# Designing a nanobody against a bacterial ferredoxin

The target is a bacterial ferredoxin, one of a family of iron-sulfur proteins that carry electrons.

Target sequence: MAGGGSVSAPSTEANGKRGPRGTVVIDAERCKGCELCIPACPPEVLRMSSNRNASGYLLPELLEGCTGCGACLMVCPDFCFEVYRFDPKAAEGA

Starting nanobody sequence: QVQLQESGGGLVQPGGSLRLSCAASGFTHDNYALSWVRQAPGEGREWVSTIEERNGGTYYADSVKGRFTIARDNVKNTLYLLMDSLKSDDTAVYYCARMEFDIPLRMYWGQGTQVTVSS

Structure prediction before any mutation:
């Protein structure tokens, strides 16, 4: 049962194109290091870093491959994420 | 105005099944995704599943893969979560969420429906 359907990372590139791309902006000072965002991220592009905020909490960091899906925002109790999605298929149509 | 309303929760024995529903009304944005998120007492929120409107793509958390199915009925404007092989760890309040891909992303939440799996 490989990946449980349409899970995790964006599809392998085809013809130089990929599925939706996105990014998040992390408000470091709101983060309390709860790590809930890590397992929530379907493409698995969030991990805890060695960086700390002013209150001493470890912060997540974003790797390549974010799709802008919003899962991290849905689970964050401290509202640390703003989510942005770029949808090249919506722009191109073909 | 805009509303998301969950239903279908209840008490079920381990190994049982439930179908949750989330009725949406008042929304006009056409670029969005719908999700289920759950929260057990004393625990953080856990993302469960997402279905995207434009491509129909579905995504599941590892904890529910193979047991839960997300589906949408566009005629009724209703999101479903079909839950099979329920376990005590699935006990939680289940929330429907709508994520509109504005800049930045906007999120709307329902009030939740309780699912209890009692051994």
């Amino acid at each position: 049962m490989a990946g449980g359907g349409s899970v995790s990372a964006p599809s392998t590139e085809a013809n130089g194109k990929r599925g939706p791309r996105g990014t998040v902006v992390i408000d470091a000072e709101r983060c309390k290091g709860c790590e809930l965002c890590i397992p929530a991220c379907p493409p698995e592009v969030l991990r805890m870093s060695s960086n700390r905020n002013a209150s001493g909490y470890l912060l997540p960091e974003l790797l390549e491959g974010c799709t802008g899906c919003g899962a991290c925002l849905m689970v964050c109790p401290d509202f640390c994420f703003e989510v942005y999605r770029f949808d090249p298929k919506a722009a191109e149509g073909a | 105005q805009v509303q998301l309303q969950e239903s279908g929760g209840g008490l079920v024995q381990p190994g049982g099944s439930l179908r949750l529903s989330c009725a949406a009304s008042g929304f006009t944005h056409d670029n969005y995704a719908l999700s289920w998120v759950r929260q057990a007492p004393g625990e953080g929120r856990e993302w469960v599943s997402t279905i995207e409107e434009r491509n129909g793509g579905t995504y599941y958390a590892d904890s529910v893969k193979g047991r839960f199915t997300i589906a949408r009925d566009n005629v009724k404007n209703t999101l479903y979560l079909l839950m099979d092989s329920l376990k005590s760890d699935d006990t939680a309040v289940y929330y429907c969420a709508r994520m509109e891909f504005d800049i930045p992303l906007r999120m709307y939440w329902g009030q939740g429906t309780q699912v209890t799996v009692s051994s």

The site on the target includes helical Leu73, Met74 and Val75, loop residues Gly68 to Gly70 and Pro42, and strand residues Val83 and Arg85. Numbering runs sequentially along each chain, not by an antibody scheme. Every structure and binding effect described here is computed, not measured. Each step modifies the reference, the best design so far.

## Step 1

What does p.Met107Leu do in the binder's CDR3?

Result: Predicted affinity is essentially unchanged, and the reference stays. Both hydrophobic side chains rest against target Leu73 and Met74.

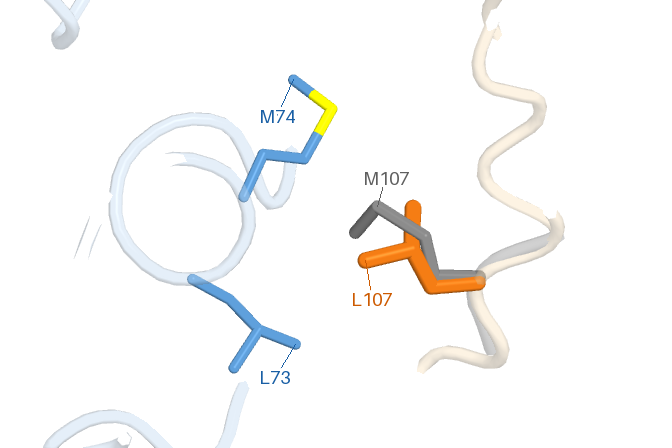
Binder p.Met107Leu, old side chain gray and new orange, beside target Leu73 and Met74 in blue. Here and below, any dashes link polar atoms that lie close in one sampled model; the text follows the consensus of the predictions, so the two can differ.

## Step 2

How do p.Ala97Trp and p.Met99Tyr fare together in CDR3?

Result: Predicted affinity falls sharply, so neither is kept. Binder Ala97 grazes target Met74, while Met99 lies against target Gly70 and Met74. The variant has no reliable pose; the aromatic rings may crowd this area.

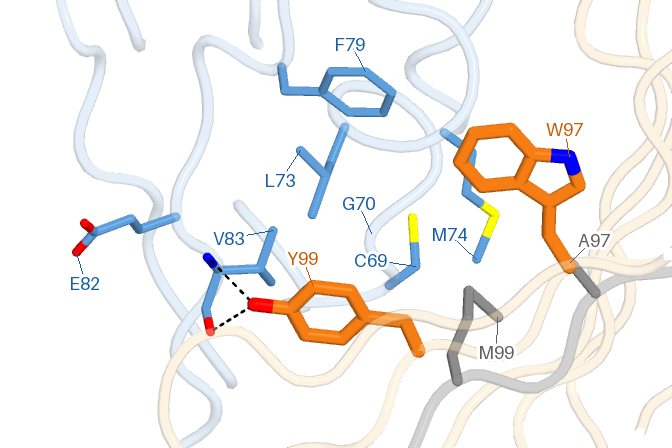
Binder p.Ala97Trp and p.Met99Tyr near target Gly70 and Met74.

## Step 3

What follows from p.Glu52Ile in CDR2?

Result: The variant is predicted to bind far more weakly and is dropped. Binder Glu52 forms a salt bridge with target Arg85. Isoleucine cannot pair with that charge, a plausible cost, although the variant's placement is uncertain.

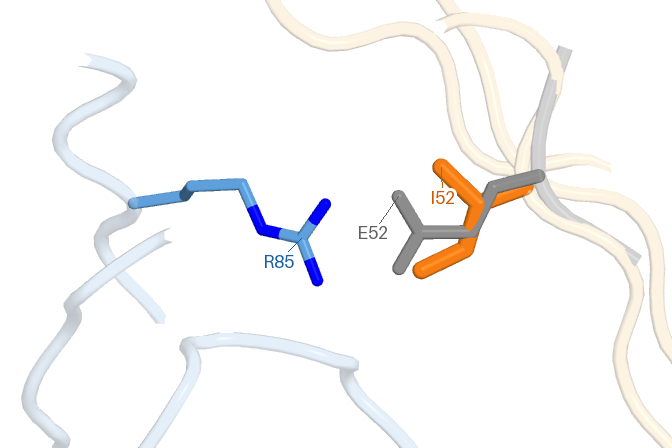
Binder p.Glu52Ile overlaid on the earlier pose, beside target Arg85.

## Step 4

What happens with p.Phe101Leu and p.Ile103Leu in CDR3?

Result: Predicted affinity decreases greatly, and the reference stands. Binder Phe101 contacts target Arg85, and Ile103 contacts target Tyr84. The leucines remain hydrophobic yet yield no dependable pose, suggesting that shape matters at one or both positions.

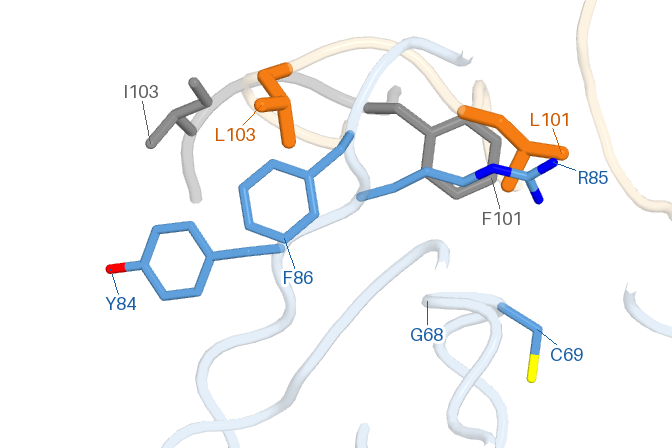
Binder p.Phe101Leu and p.Ile103Leu near target Tyr84 and Arg85.

## Step 5

How does CDR3 respond to p.Leu105Thr with p.Met107Leu?

Result: Predicted affinity rises, and both enter the reference. Like the leucine it replaces, binder Thr105 touches target Val83 and hydrogen-bonds to its backbone. Leu107 retains the contacts with target Leu73 and Met74. Since p.Met107Leu alone is neutral, the smaller, polar threonine probably brings the gain, though the contacts do not show why.

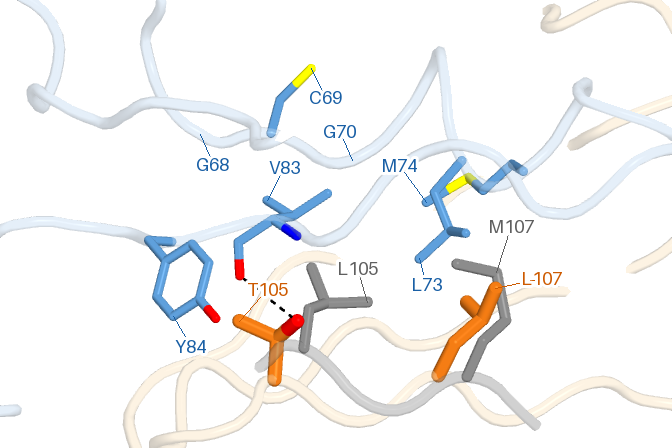
Binder p.Leu105Thr and p.Met107Leu with target Leu73, Met74 and Val83.

## Step 6

What comes of p.Ser35Ile in CDR1 with p.Glu52Tyr in CDR2?

Result: The pair is predicted to diminish binding severely and is discarded. Binder Ser35 sits against target Met74, and Glu52 pairs with target Arg85. The variant cannot be placed reliably; added bulk, lost charge or both could be responsible.

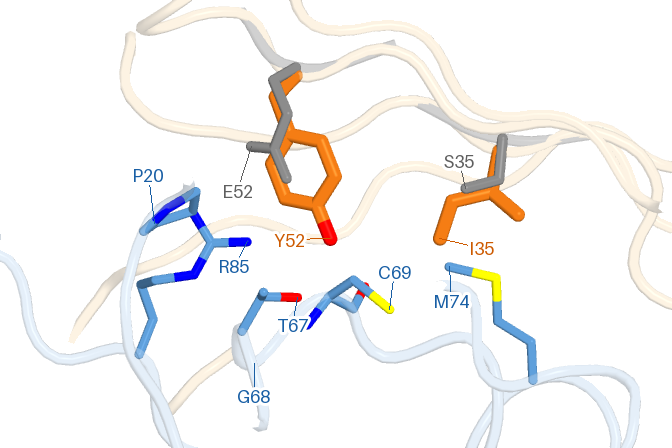
Binder p.Ser35Ile and p.Glu52Tyr overlaid on the earlier pose, near target Met74 and Arg85.

## Step 7

What do p.Ala33Leu in CDR1 and p.Phe101Tyr in CDR3 do?

Result: Predicted affinity increases, and both are carried forward. The pose shifts, and binder Leu33 reaches target Cys69, whereas alanine has no steady contact. Tyr101 still lies against target Arg85, but also touches target Gly68 and hydrogen-bonds to its backbone. Either substitution could contribute.

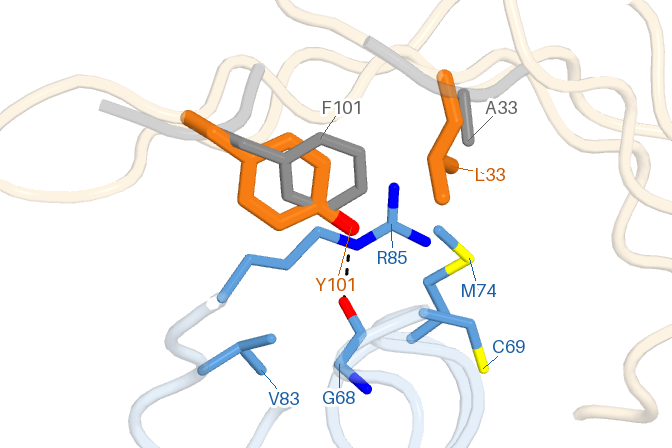
Binder p.Ala33Leu and p.Phe101Tyr with target Gly68, Cys69 and Arg85.

## Step 8

How does the CDR3 reversal p.Tyr101Phe fare alone?

Result: Predicted affinity falls, so Tyr101 stays. Phenylalanine still touches target Gly68 and Arg85 but loses the hydrogen bond to the Gly68 backbone. This points to a useful role for the tyrosine hydroxyl.

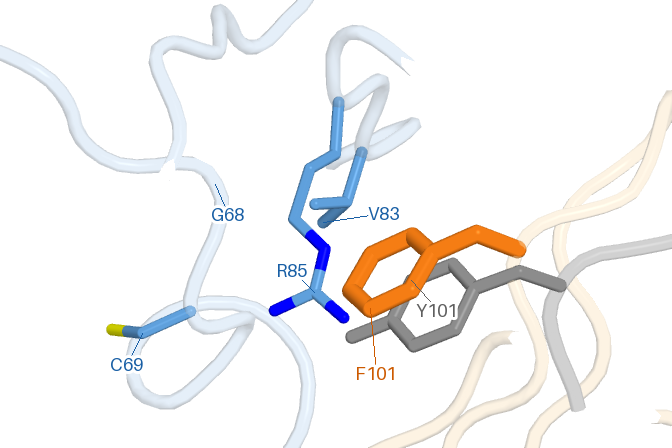
Binder p.Tyr101Phe beside target Gly68 and Arg85.

## Step 9

What about p.Tyr101Asn at the same position?

Result: This substitution is predicted to diminish binding greatly and is not kept. No trustworthy pose emerges. Asparagine can hydrogen-bond, but is probably too short to replace a ring that contacts both target Gly68 and Arg85.

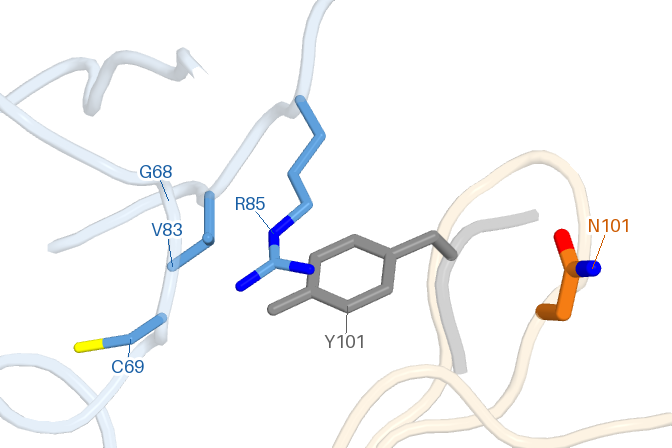
Binder p.Tyr101Asn overlaid on the earlier pose, near target Gly68 and Arg85.

## Step 10

What happens when p.Met99Val accompanies p.Tyr101Asp in CDR3?

Result: Predicted affinity falls steeply, leaving the reference unchanged. Binder Met99 covers target Gly70 and Met74, while Tyr101 engages target Gly68 and Arg85. Shorter side chains may leave gaps there, but the variant's pose is unresolved.

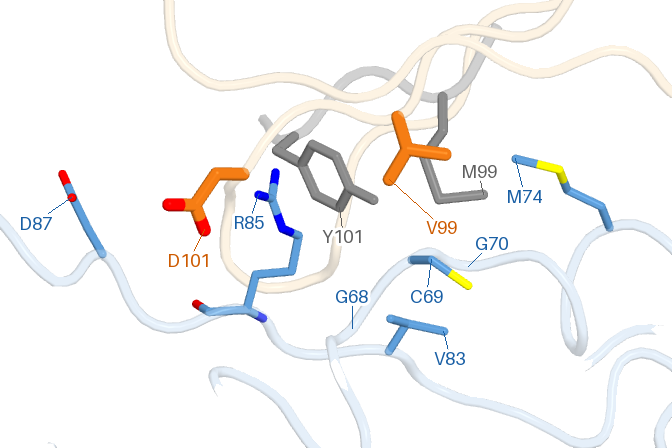
Binder p.Met99Val and p.Tyr101Asp near target Gly68, Gly70, Met74 and Arg85.

## Step 11

What is the effect of p.Leu33Asn in CDR1?

Result: The variant is predicted to bind more tightly and becomes the reference. As the pose shifts, leucine's packing against target Cys69 gives way to a hydrogen bond with that residue's backbone. A small amide seems to suit the loop's polar main chain.

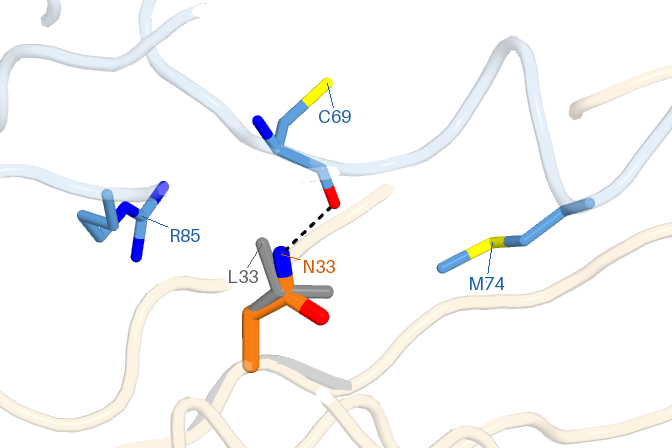
Binder p.Leu33Asn beside target Cys69, with the old binder overlaid on the new pose.

## Step 12

How does p.Ser35Ile fare by itself in CDR1?

Result: Predicted affinity decreases sharply, and Ser35 remains. Serine fits against target Met74, whereas isoleucine gives no reliable pose, perhaps because its branched side chain lacks room. This substitution might also account for the loss in step 6.

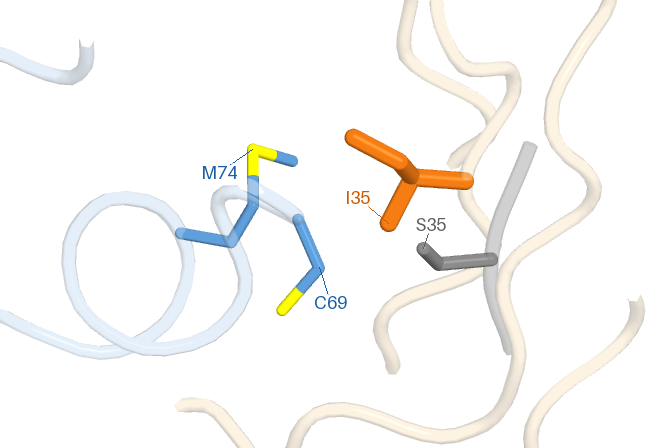
Binder p.Ser35Ile near target Cys69 and Met74.

## Step 13

What follows from p.Asn33Trp in CDR1 with p.Leu107Tyr in CDR3?

Result: The design is predicted to bind much more weakly and is set aside. Binder Asn33 bonds to the target Cys69 backbone, and Leu107 meets target Leu73 and Met74. Either larger ring might disturb the fit, though no convincing pose is available to check.

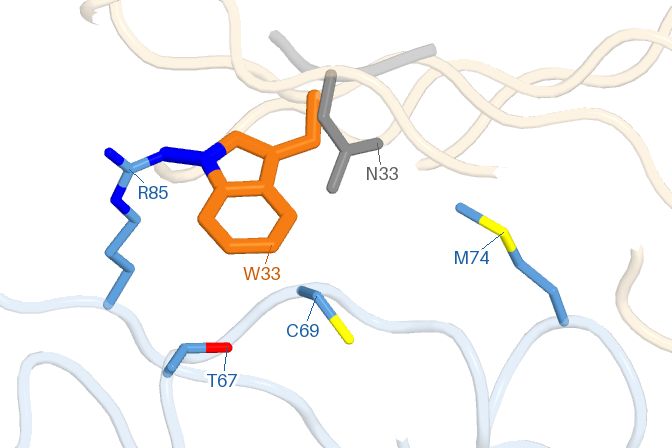
Binder p.Asn33Trp near target Cys69 and Met74.

## Step 14

What do the reversals p.Asn33Leu in CDR1 and p.Leu107Met in CDR3 do together?

Result: Predicted affinity falls a long way, so neither is adopted. Binder Leu33 trades the hydrogen bond to target Cys69 for packing, while Met107 keeps touching target Leu73 and Met74. In the shifted pose, binder Tyr101 also loses a bond to the target Cys69 backbone, and binder Trp47 leaves target Ala40. New hydrogen bonds from binder Thr105 to target Glu82 apparently do not compensate.

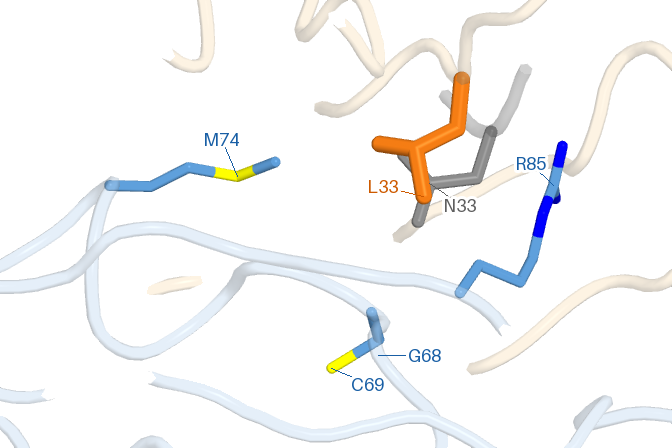
Binder p.Asn33Leu beside target Gly68 and Cys69.

## Step 15

How does CDR2 respond to p.Glu52His with p.Asn55Asp?

Result: Predicted affinity decreases, and the reference holds. Binder His52 rests against target Cys69 and Arg85. The salt bridge to Arg85 passes to binder Asp55, whose predecessor only brushes target Arg18 and Pro20. The pose shifts with the same gains and losses elsewhere as in step 14, and binder Thr105 also meets target Leu73. The bridge's location may therefore matter.

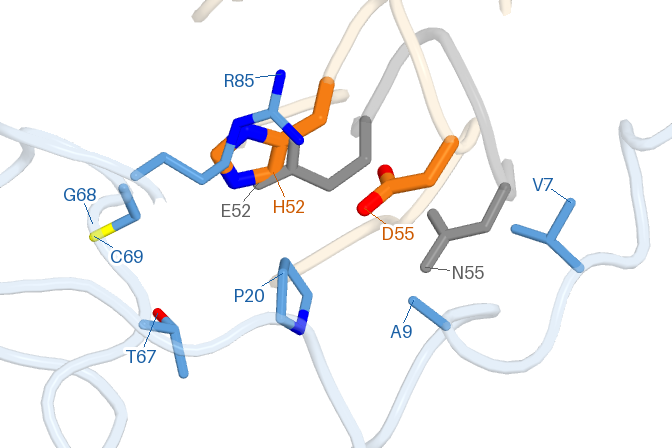
Binder p.Glu52His and p.Asn55Asp near target Pro20, Cys69 and Arg85.

## Step 16

What comes of p.Glu52Pro and p.Tyr59Asn in CDR2?

Result: The pair is predicted to diminish binding and is not retained. The pose shifts, and binder Pro52 makes no steady contact, while Asn59 touches target Pro42 as tyrosine does. Losing the salt bridge to target Arg85 is a likely cause, but neither substitution is tested alone.

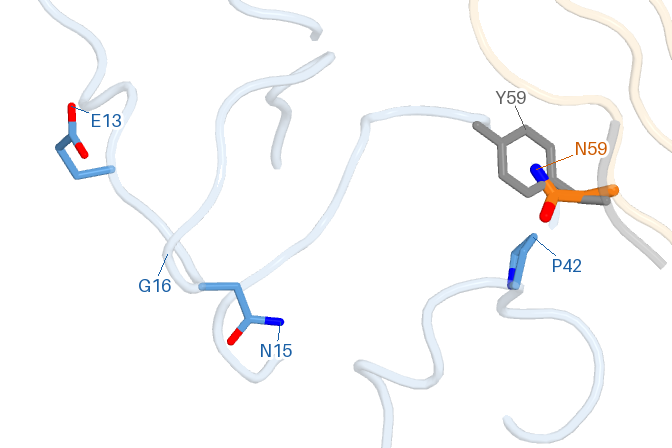
Binder p.Tyr59Asn beside target Pro42.

## The resulting design

The best design is the reference from step 11, carrying p.Ala33Asn, p.Phe101Tyr, p.Leu105Thr and p.Met107Leu. It is predicted to bind far more tightly than the start, with moderate confidence in the modelled interface.

Final sequence: QVQLQESGGGLVQPGGSLRLSCAASGFTHDNYNLSWVRQAPGEGREWVSTIEERNGGTYYADSVKGRFTIARDNVKNTLYLLMDSLKSDDTAVYYCARMEYDIPTRLYWGQGTQVTVSS

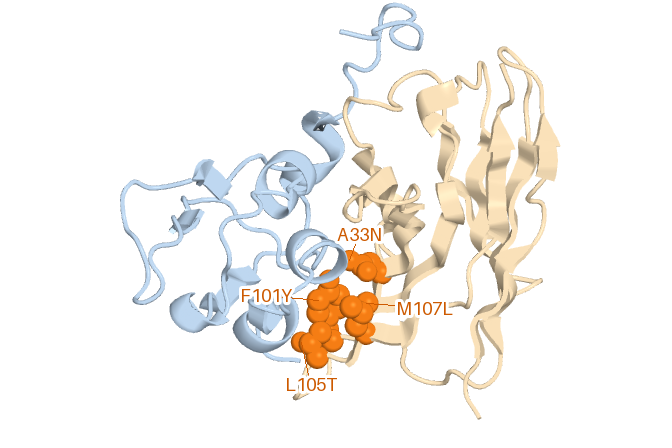
The final complex, target pale blue and binder pale orange, with side chains that differ from the start as orange spheres.

## What this target wants

The predictions favor a close, largely hydrophobic fit around target Met74, supplied by binder Ser35, Val37, Ala97, Met99, Leu107 and Trp109. In the binder's framework, Arg45 bonds to the target backbone at Met74 and Cys76, and Trp47 covers target Ala40, Pro42 and Ala71, although neither is varied here.

Around that patch, they favor hydrogen bonds to the target's main chain: binder Asn33 to target Cys69, Tyr101 to target Gly68 and Cys69, and Thr105 to target Val83. Binder position 101 does best with both ring and hydroxyl, and position 52 with a glutamate facing target Arg85.

They argue against isoleucine at binder position 35, replacing Glu52, or shortening Tyr101. Large aromatics at binder positions 33, 97, 99 and 107 also look unfavorable, though that evidence comes only from paired substitutions.